# Mutating a nanobody against a NarL/FixJ response regulator

The target is a NarL/FixJ family DNA-binding response regulator from Actinomycetes. Its binding site combines helices, loops and a little strand, with hydrophobic side chains beside acidic ones.

Target sequence: MKRPGPIRVVLVDDHTLFREGLKEVLGTASDIEIVGAGGSGPEAVELTAEHEPDVLLLDVEMPGAGVTATIRQVLGQRPDTQIIVLTMHDDAELVREVLEAGASAYLLKTILRDELLAAVRSVRSSANILLAVSRGTVEQLDRRPPGSGGPGEALTQREREIMILASDALSNQQIASRLHITEATVKRHLTNAYAKLNAVSRVDAIRKAVARRIIPDGRRLSR

Starting nanobody: EVQLVESGGGLVQPGRSLTLSCAASGFPFSINPMGWYRQAPGKQRELVAAILLSKIYYADSVKGRFTISRDNAKNSIYLQMNSLRPEDTALYYCAKLRKFGGDDGPGPPAAYWGQGTQVTVSS

Structure prediction before any mutation:
């Protein structure tokens, strides 16, 4: 701690019960003060500008322009704020985007209470990026990116999500908007998924993913 | 015990090329941002290039002439310097950064520095 007083935190998550649970967890620590809370990317930018926090806890799934745009906007106004992304998504490509945008940590929402408190306390003084993700995700970050997936390799959670949306006839731009990521990232996920499915087209990939029960067929029930 | 060891500096004529190397150890290399800084005599140290995963930054003064790259298997970063000019003369430092500063500019100050390697461009 370089300044006297508690660590000042803004938290932004669009899930009300989870946000209130975070307030309760953080409130147990006398060295941490929640100075603002919101539910959207625009609110994250506004609250950060207003409160000048030491730490922004930021969810990935929020209304607005997406998490990477939010990170860039916050850091453009407040470069000293440390951004911790806290999310259910265990996806190496999302980890890459978030870190490349300038976040200081990427943590799964499955982490323990004491681990979250430790991350908030250490992120300003840590020399290293903080990660709490699966070992498989860490291994994918060490590997050379795009085009590394081959036939027979399982789809990641994010690749599966994107394939489901593609099977519902959403465009890459619509998928990007829905998932709060860039269209370029959607294309990279689709390219990786096609390679893993040994698919020659988008239609072929969707057909193979449905046939292999990797994604739902969309019409399992007769109505 | 972070260690950053630069090599590849030297005396070259204007218009020639050099490749700098930096071997890193003591931290999770592949997920931490790395960069090259330089300090010319009488000037402040300035960020030349930075890399995190696939994202790359270059200072305007070196864009198009310098290329940063990363080899995770060797825990190393490189700086390919082409079309060298006398004003590129400096002590070049490998650095481990605390975080990448977003798309638009240099990040926060480096957390660790190497000892530097001298590049001198003169006839």
């Amino acid at each position: 701690m370089k300044r006297p007083g508690p660590i000042r935190v803004v938290l932004v998550d669009d899930h009300t019960l989870f946000r209130e649970g975070l307030k309760e967890v953080l409130g147990t620590a006398s060295d941490i003060e929640i100075v603002g809370a919101g539910g959207s990317g625009p609110e994250a930018v506004e609250l950060t500008a207003e409160h000048e926090p030491d730490v922004l806890l930021l969810d990935v799934e929020m209304p607005g322009a997406g998490v990477t745009a939010t990170i860039r906007q916050v850091l453009g106004q407040r470069p000293d704020t440390q951004i911790i992304v806290l999310t259910m998504h265990d996806d190496a490509e999302l980890v890459r985007e978030v870190l490349e945008a300038g976040a200081s940590a990427y943590l799964l929402k499955t982490i323990l209470r004491d681990e979250l408190l430790a991350a908030v306390r250490s992120v300003r003084s840590s020399a290293n990026i903080l990660l709490a993700v699966s070992r498989g995700t860490v291994e994918q970050l060490d590997r050379r990116p795009p085009g590394s997936g081959g036939p027979g390799e399982a789809l990641t959670q994010r690749e599966r999500e994107i394939m489901i949306l593609a099977s519902d006839a959403l465009s890459n731009q619509q998928i990007a908007s829905r998932l709060h990521i860039t269209e370029a990232t959607v294309k990279r996920h689709l390219t990786n998924a096609y390679a893993k499915l040994n698919a020659v087209s988008r239609v072929d990939a969707i057909r193979k993913a449905v046939a292999r029960r990797i994604i739902p067929d969309g019409r399992r029930l007769s109505r | 015990e972070v260690q950053l060891v630069e090599s590849g500096g030297g005396l070259v004529q204007p218009g020639r090329s050099l490749t700098l190397s930096c071997a890193a150890s003591g931290f999770p290399f592949s997920i931490n941002p790395m960069g090259w800084y330089r300090q010319a005599p009488g000037k402040q140290r300035e960020l030349v290039a930075a890399i995190l995963l696939s994202k790359i930054y270059y200072a305007d003064s070196v864009k198009g002439r310098f290329t940063i790259s990363r080899d995770n298997a060797k825990n190393s970063i490189y700086l390919q310097m082409n079309s060298l000019r006398p004003e590129d003369t400096a002590l070049y430092y490998c650095a481990k950064l605390r975080k990448f500063g977003g798309d638009d500019g240099p990040g926060p100050p480096a957390a660790y520095w190497g000892q530097g390697t001298q590049v001198t461009v003169s006839s």

Numbering is sequential along each chain, not by antibody convention. All structures and binding effects here are predictions, so experiments might disagree. Each design mutates the template, meaning the best binder so far.

## 1. S30W, I31L, G102K

The predicted verdict on S30W, I31L and G102K is strongly affinity-reducing. In the template, S30 hydrogen-bonds to target D142, I31 rests against target L131 and L141, and binder G102 grazes the surface. Added bulk may fit poorly, but the mutant cannot be placed reliably.

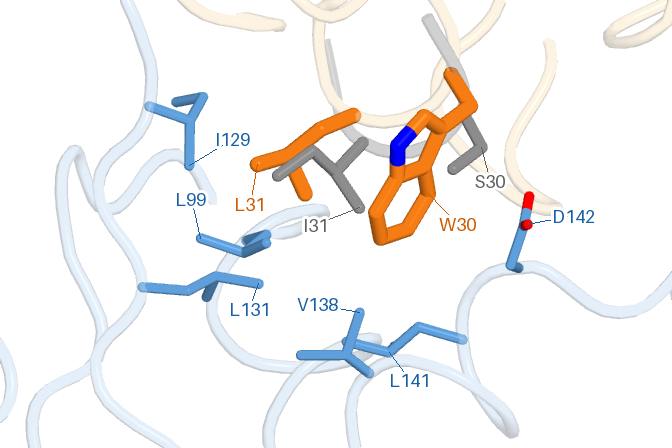
I31L and S30W near target L131, L141 and D142, with old side chains gray, new ones orange and target residues blue. Each close-up shows one of several predicted models, with close polar atoms joined by dashes; the text counts only contacts that most of the models share.

## 2. S54Q, F100Y, D103K

Introduced into the template, S54Q, F100Y and D103K produce a predicted loss in binding. Binder S54 normally hydrogen-bonds to target E100, F100 makes slight contact, and D103 forms a salt bridge with target R72. Glutamine may be too long and lysine repelled, though the new pose is uncertain.

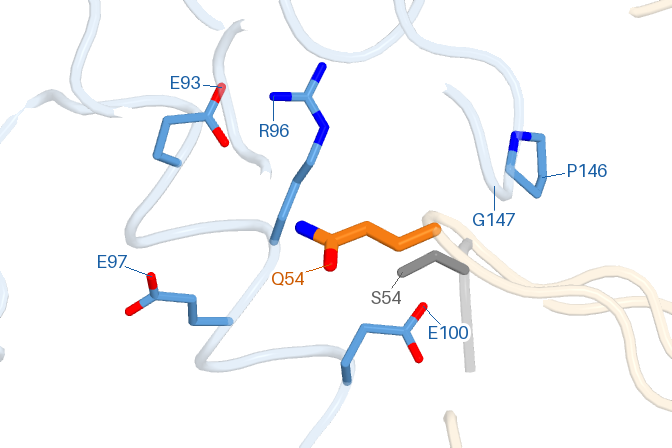
S54Q near target R96 and E100.

## 3. L52K, D103E

With L52K and D103E introduced, modelled affinity falls, and no dependable pose emerges. D103E keeps its charge, whereas L52K puts a charge where leucine meets target L99, making it the likelier culprit.

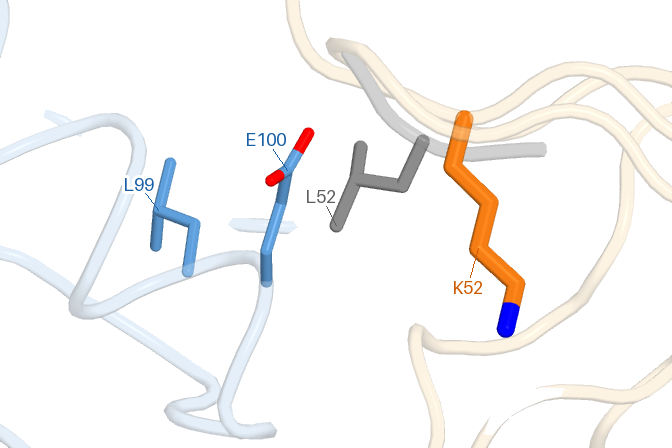
L52K beside target L99 and E100.

## 4. K99R, G101W, D103E

K99R, G101W and D103E are together predicted to be affinity-enhancing, and this design becomes the template. Binder R99 keeps a hydrogen bond to the backbone of target P79, drops the one to T81 and now lies against target L75, plausibly through its longer reach. Binder W101 only brushes the target, while E103 gives up the salt bridge to target R72, which therefore looks dispensable. Target L141 also switches partners, from binder I31 to L53.

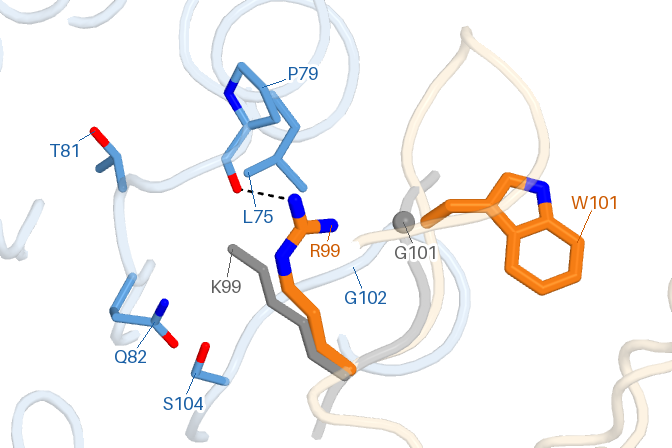
K99R and G101W near target L75, P79 and T81.

## 5. S30L, W101G, G107N

Added to the template, S30L, W101G and G107N produce essentially no change in computed binding, so they are not kept. Binder L30 trades the hydrogen bond to target D142 for packing against L141 and D142, perhaps an even exchange. Binder position 101 stays marginal, and 107 has no lasting contact either way.

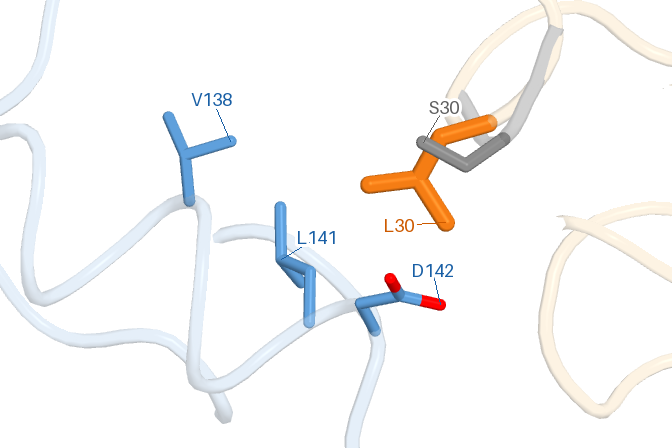
S30L near target V138, L141 and D142.

## 6. K96P, E103D

With K96P and E103D in place, expected affinity falls sharply, and the pose is unresolved. Binder K96 hydrogen-bonds to target N128 and the A127 backbone; proline cannot donate those bonds and may distort the base of CDR3. Since E103D merely restores the starting residue, suspicion falls on K96P.

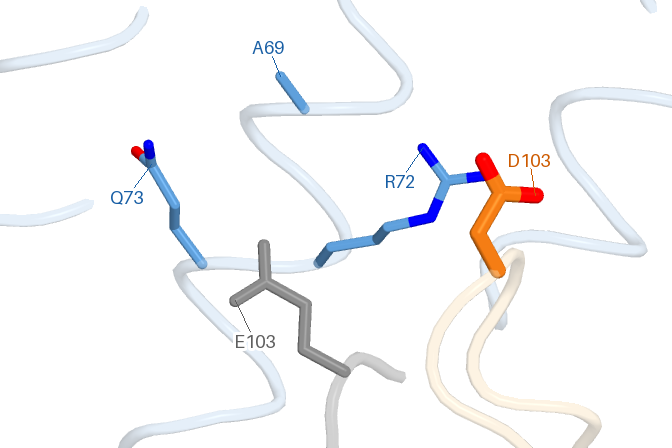
E103D overlaid on the template's pose, near target A69, R72 and Q73.

## 7. S30K, L52M

The prediction for S30K with L52M is affinity-enhancing, and both join the template. Binder K30 replaces serine's hydrogen bond with a salt bridge and packing against target D142. Binder M52 keeps contact with target L99 and also reaches E100. Elsewhere, binder K55 no longer sits near the like charge of target R72. Better charge matching and a flexible hydrophobic side chain could both contribute.

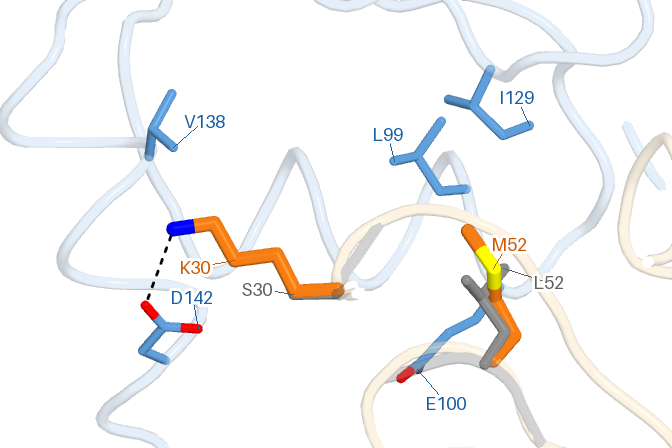
L52M and S30K near target L99, E100 and D142, with the old binder overlaid on the new pose.

## 8. L53N, R99W

Introduced into the template, L53N and R99W produce a large predicted loss in binding. Asparagine probably cannot match leucine's packing across target R96, L99 and E100, and rigid tryptophan may miss arginine's hydrogen bond to target P79. There is no trustworthy pose to check either idea.

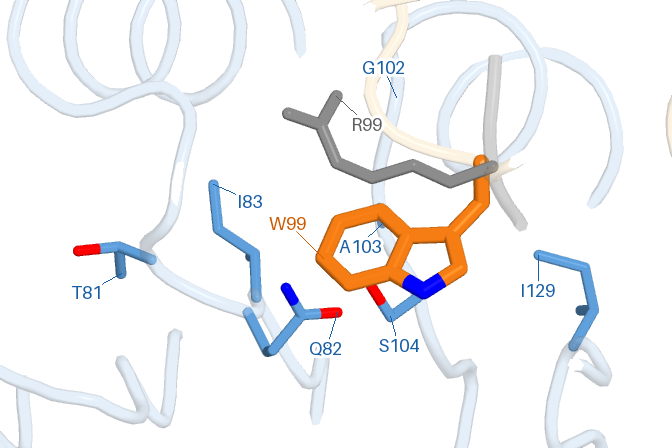
R99W overlaid on the template's pose, near target T81, Q82 and S104.

## 9. S54G, L97F, D104R

With S54G, L97F and D104R introduced, computed affinity drops steeply and the binder shifts. G54 keeps its backbone hydrogen bond to target E100 but lacks serine's side-chain bond, and binder K55 loses its own backbone bond there. In CDR3, F97 still only skims target A127, R104 loses a faint contact with target G76, and R98 gains packing against target A127. The thinner network around target E100 is a plausible cause.

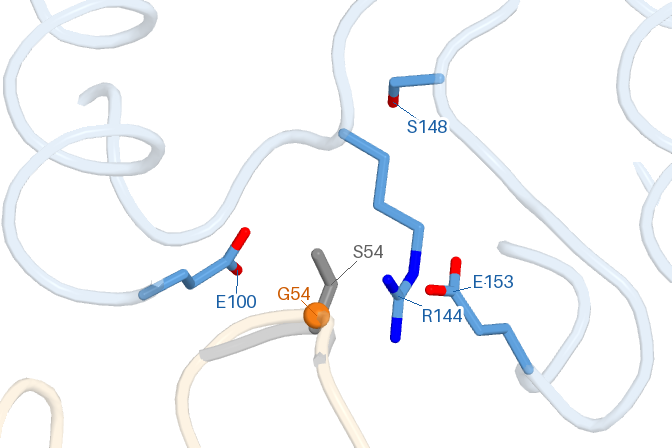
S54G near target E100 and R144.

## 10. M52F, W101Y

M52F with W101Y comes out as affinity-reducing in the prediction. Binder F52 adds contact with target I129, Y101 meets target L75 and bonds to the P79 backbone, and R99 bonds to the backbone of target T81. However, binder I31 and N32 lose their packing against I129, and K55 loses its backbone bond to target E100. The new rings may gain contacts at other residues' expense.

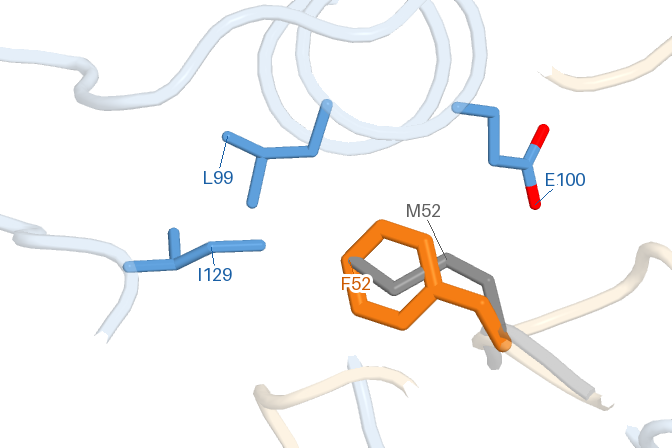
M52F near target L99, E100 and I129, with the old binder overlaid on the new pose.

## 11. M52L, K55R, F100L

Placed in the template, M52L, K55R and F100L produce a major loss in modelled binding. Binder L52 reaches target L99 but not E100, and binder Y112 leaves target A127. Yet binder L100 still contacts target E100, and R55 adds a hydrogen bond to it. These modest changes do not explain so large a drop.

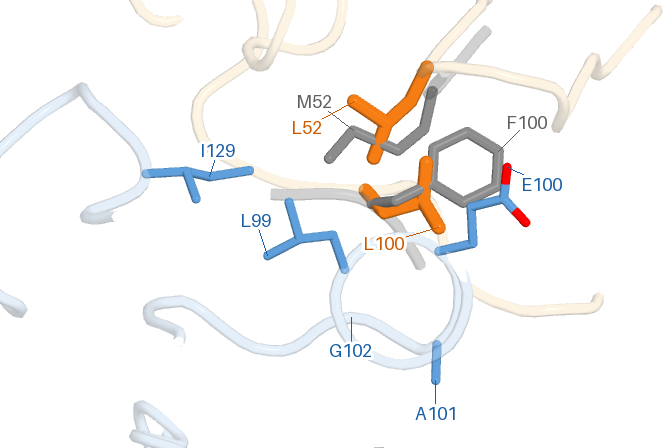
F100L and M52L near target L99, E100 and A101.

## 12. R98L, F100Y, G102Y

With R98L, F100Y and G102Y introduced, predicted affinity plunges. In the template, F100 leans on target E100, while binder R98 and G102 make only glancing contacts. Crowding or a changed CDR3 shape is possible, but the mutant's placement is too uncertain to tell.

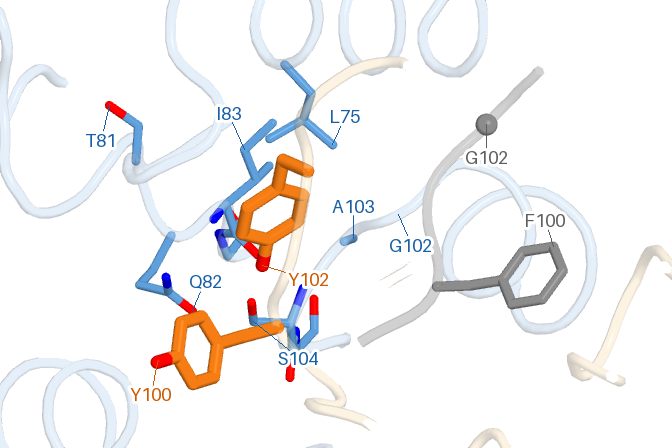
F100Y and G102Y overlaid on the template's pose, near target L75, Q82 and S104.

## 13. F27G, K30H, L53G

The computed verdict on F27G, K30H and L53G is severely affinity-reducing, with no reliable pose. Mostly neutral histidine would weaken the pairing with target D142, and G53 has no side chain to cover target R96, L99 and E100. Binder F27 hardly meets target N128, but may support CDR1's shape.

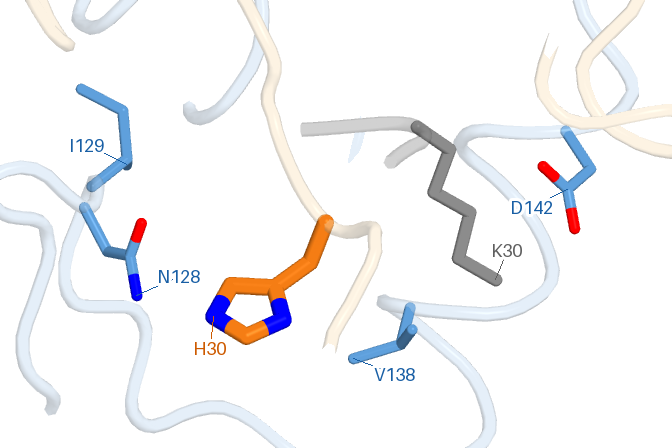
K30H overlaid on the template's pose, near target V138 and D142.

## 14. S54N, Y112M

Introduced into the template, S54N and Y112M produce a large loss in expected binding. Binder N54 leaves target E100, instead bonding to the R144 backbone and touching P145 and P146. Binder K55 loses its backbone bond to E100, binder F100 loses its packing there, and M112 fails to hold target A127. The new contacts apparently do not compensate.

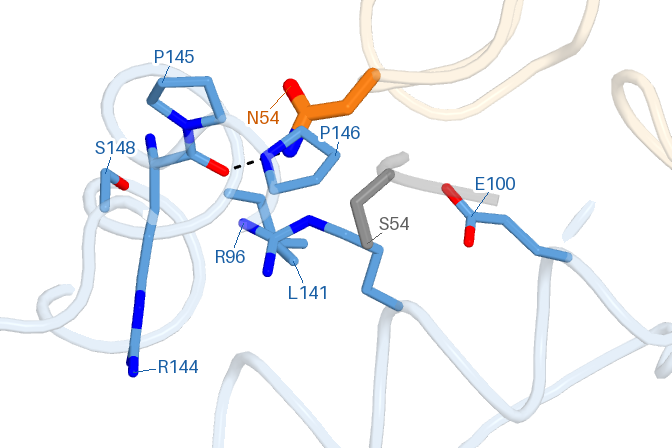
S54N near target E100, R144, P145 and P146.

## The best design and what this target wants

Design 7 is the best overall, carrying S30K, L52M, K99R, G101W and D103E. It is predicted to bind far better than the starting nanobody, with moderate confidence in its interface.

Final sequence: EVQLVESGGGLVQPGRSLTLSCAASGFPFKINPMGWYRQAPGKQRELVAAIMLSKIYYADSVKGRFTISRDNAKNSIYLQMNSLRPEDTALYYCAKLRRFWGEDGPGPPAAYWGQGTQVTVSS

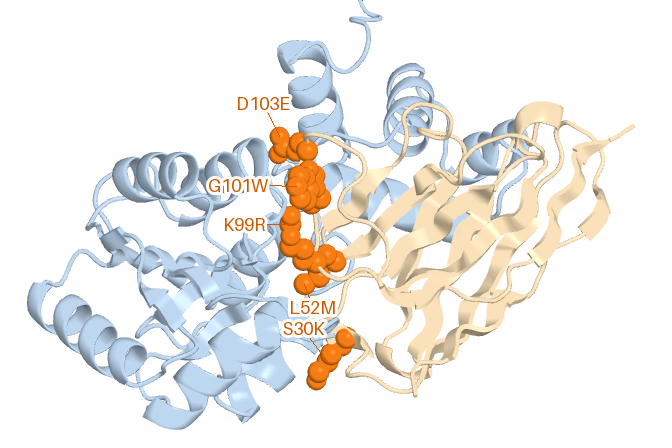
The final complex, with the target pale blue, the binder pale orange and mutated side chains as orange spheres.

The predictions favor a CDR2 fitted around target L99 and E100: flexible, hydrophobic M52, aliphatic L53, a small hydroxyl at S54, and backbone hydrogen bonds from S54 and K55. In CDR1, they favor lysine at 30 opposite target D142, with I31, N32 and P33 against target I129. In CDR3, long hydrogen-bond donors suit 96 and 99, reaching target A127/N128 and P79 respectively, while aromatic F100 and Y112 cover target E100 and A127.

Designs fare worse when they put a charge or ring at binder position 52, strip the hydrophobic side chain from 53, replace S54, or put proline at 96 or tryptophan at 99. Every design combines mutations, so these individual preferences remain inferences. The recurring pattern is that new contacts do not improve predicted binding when hydrogen bonds to target E100 are lost along the way.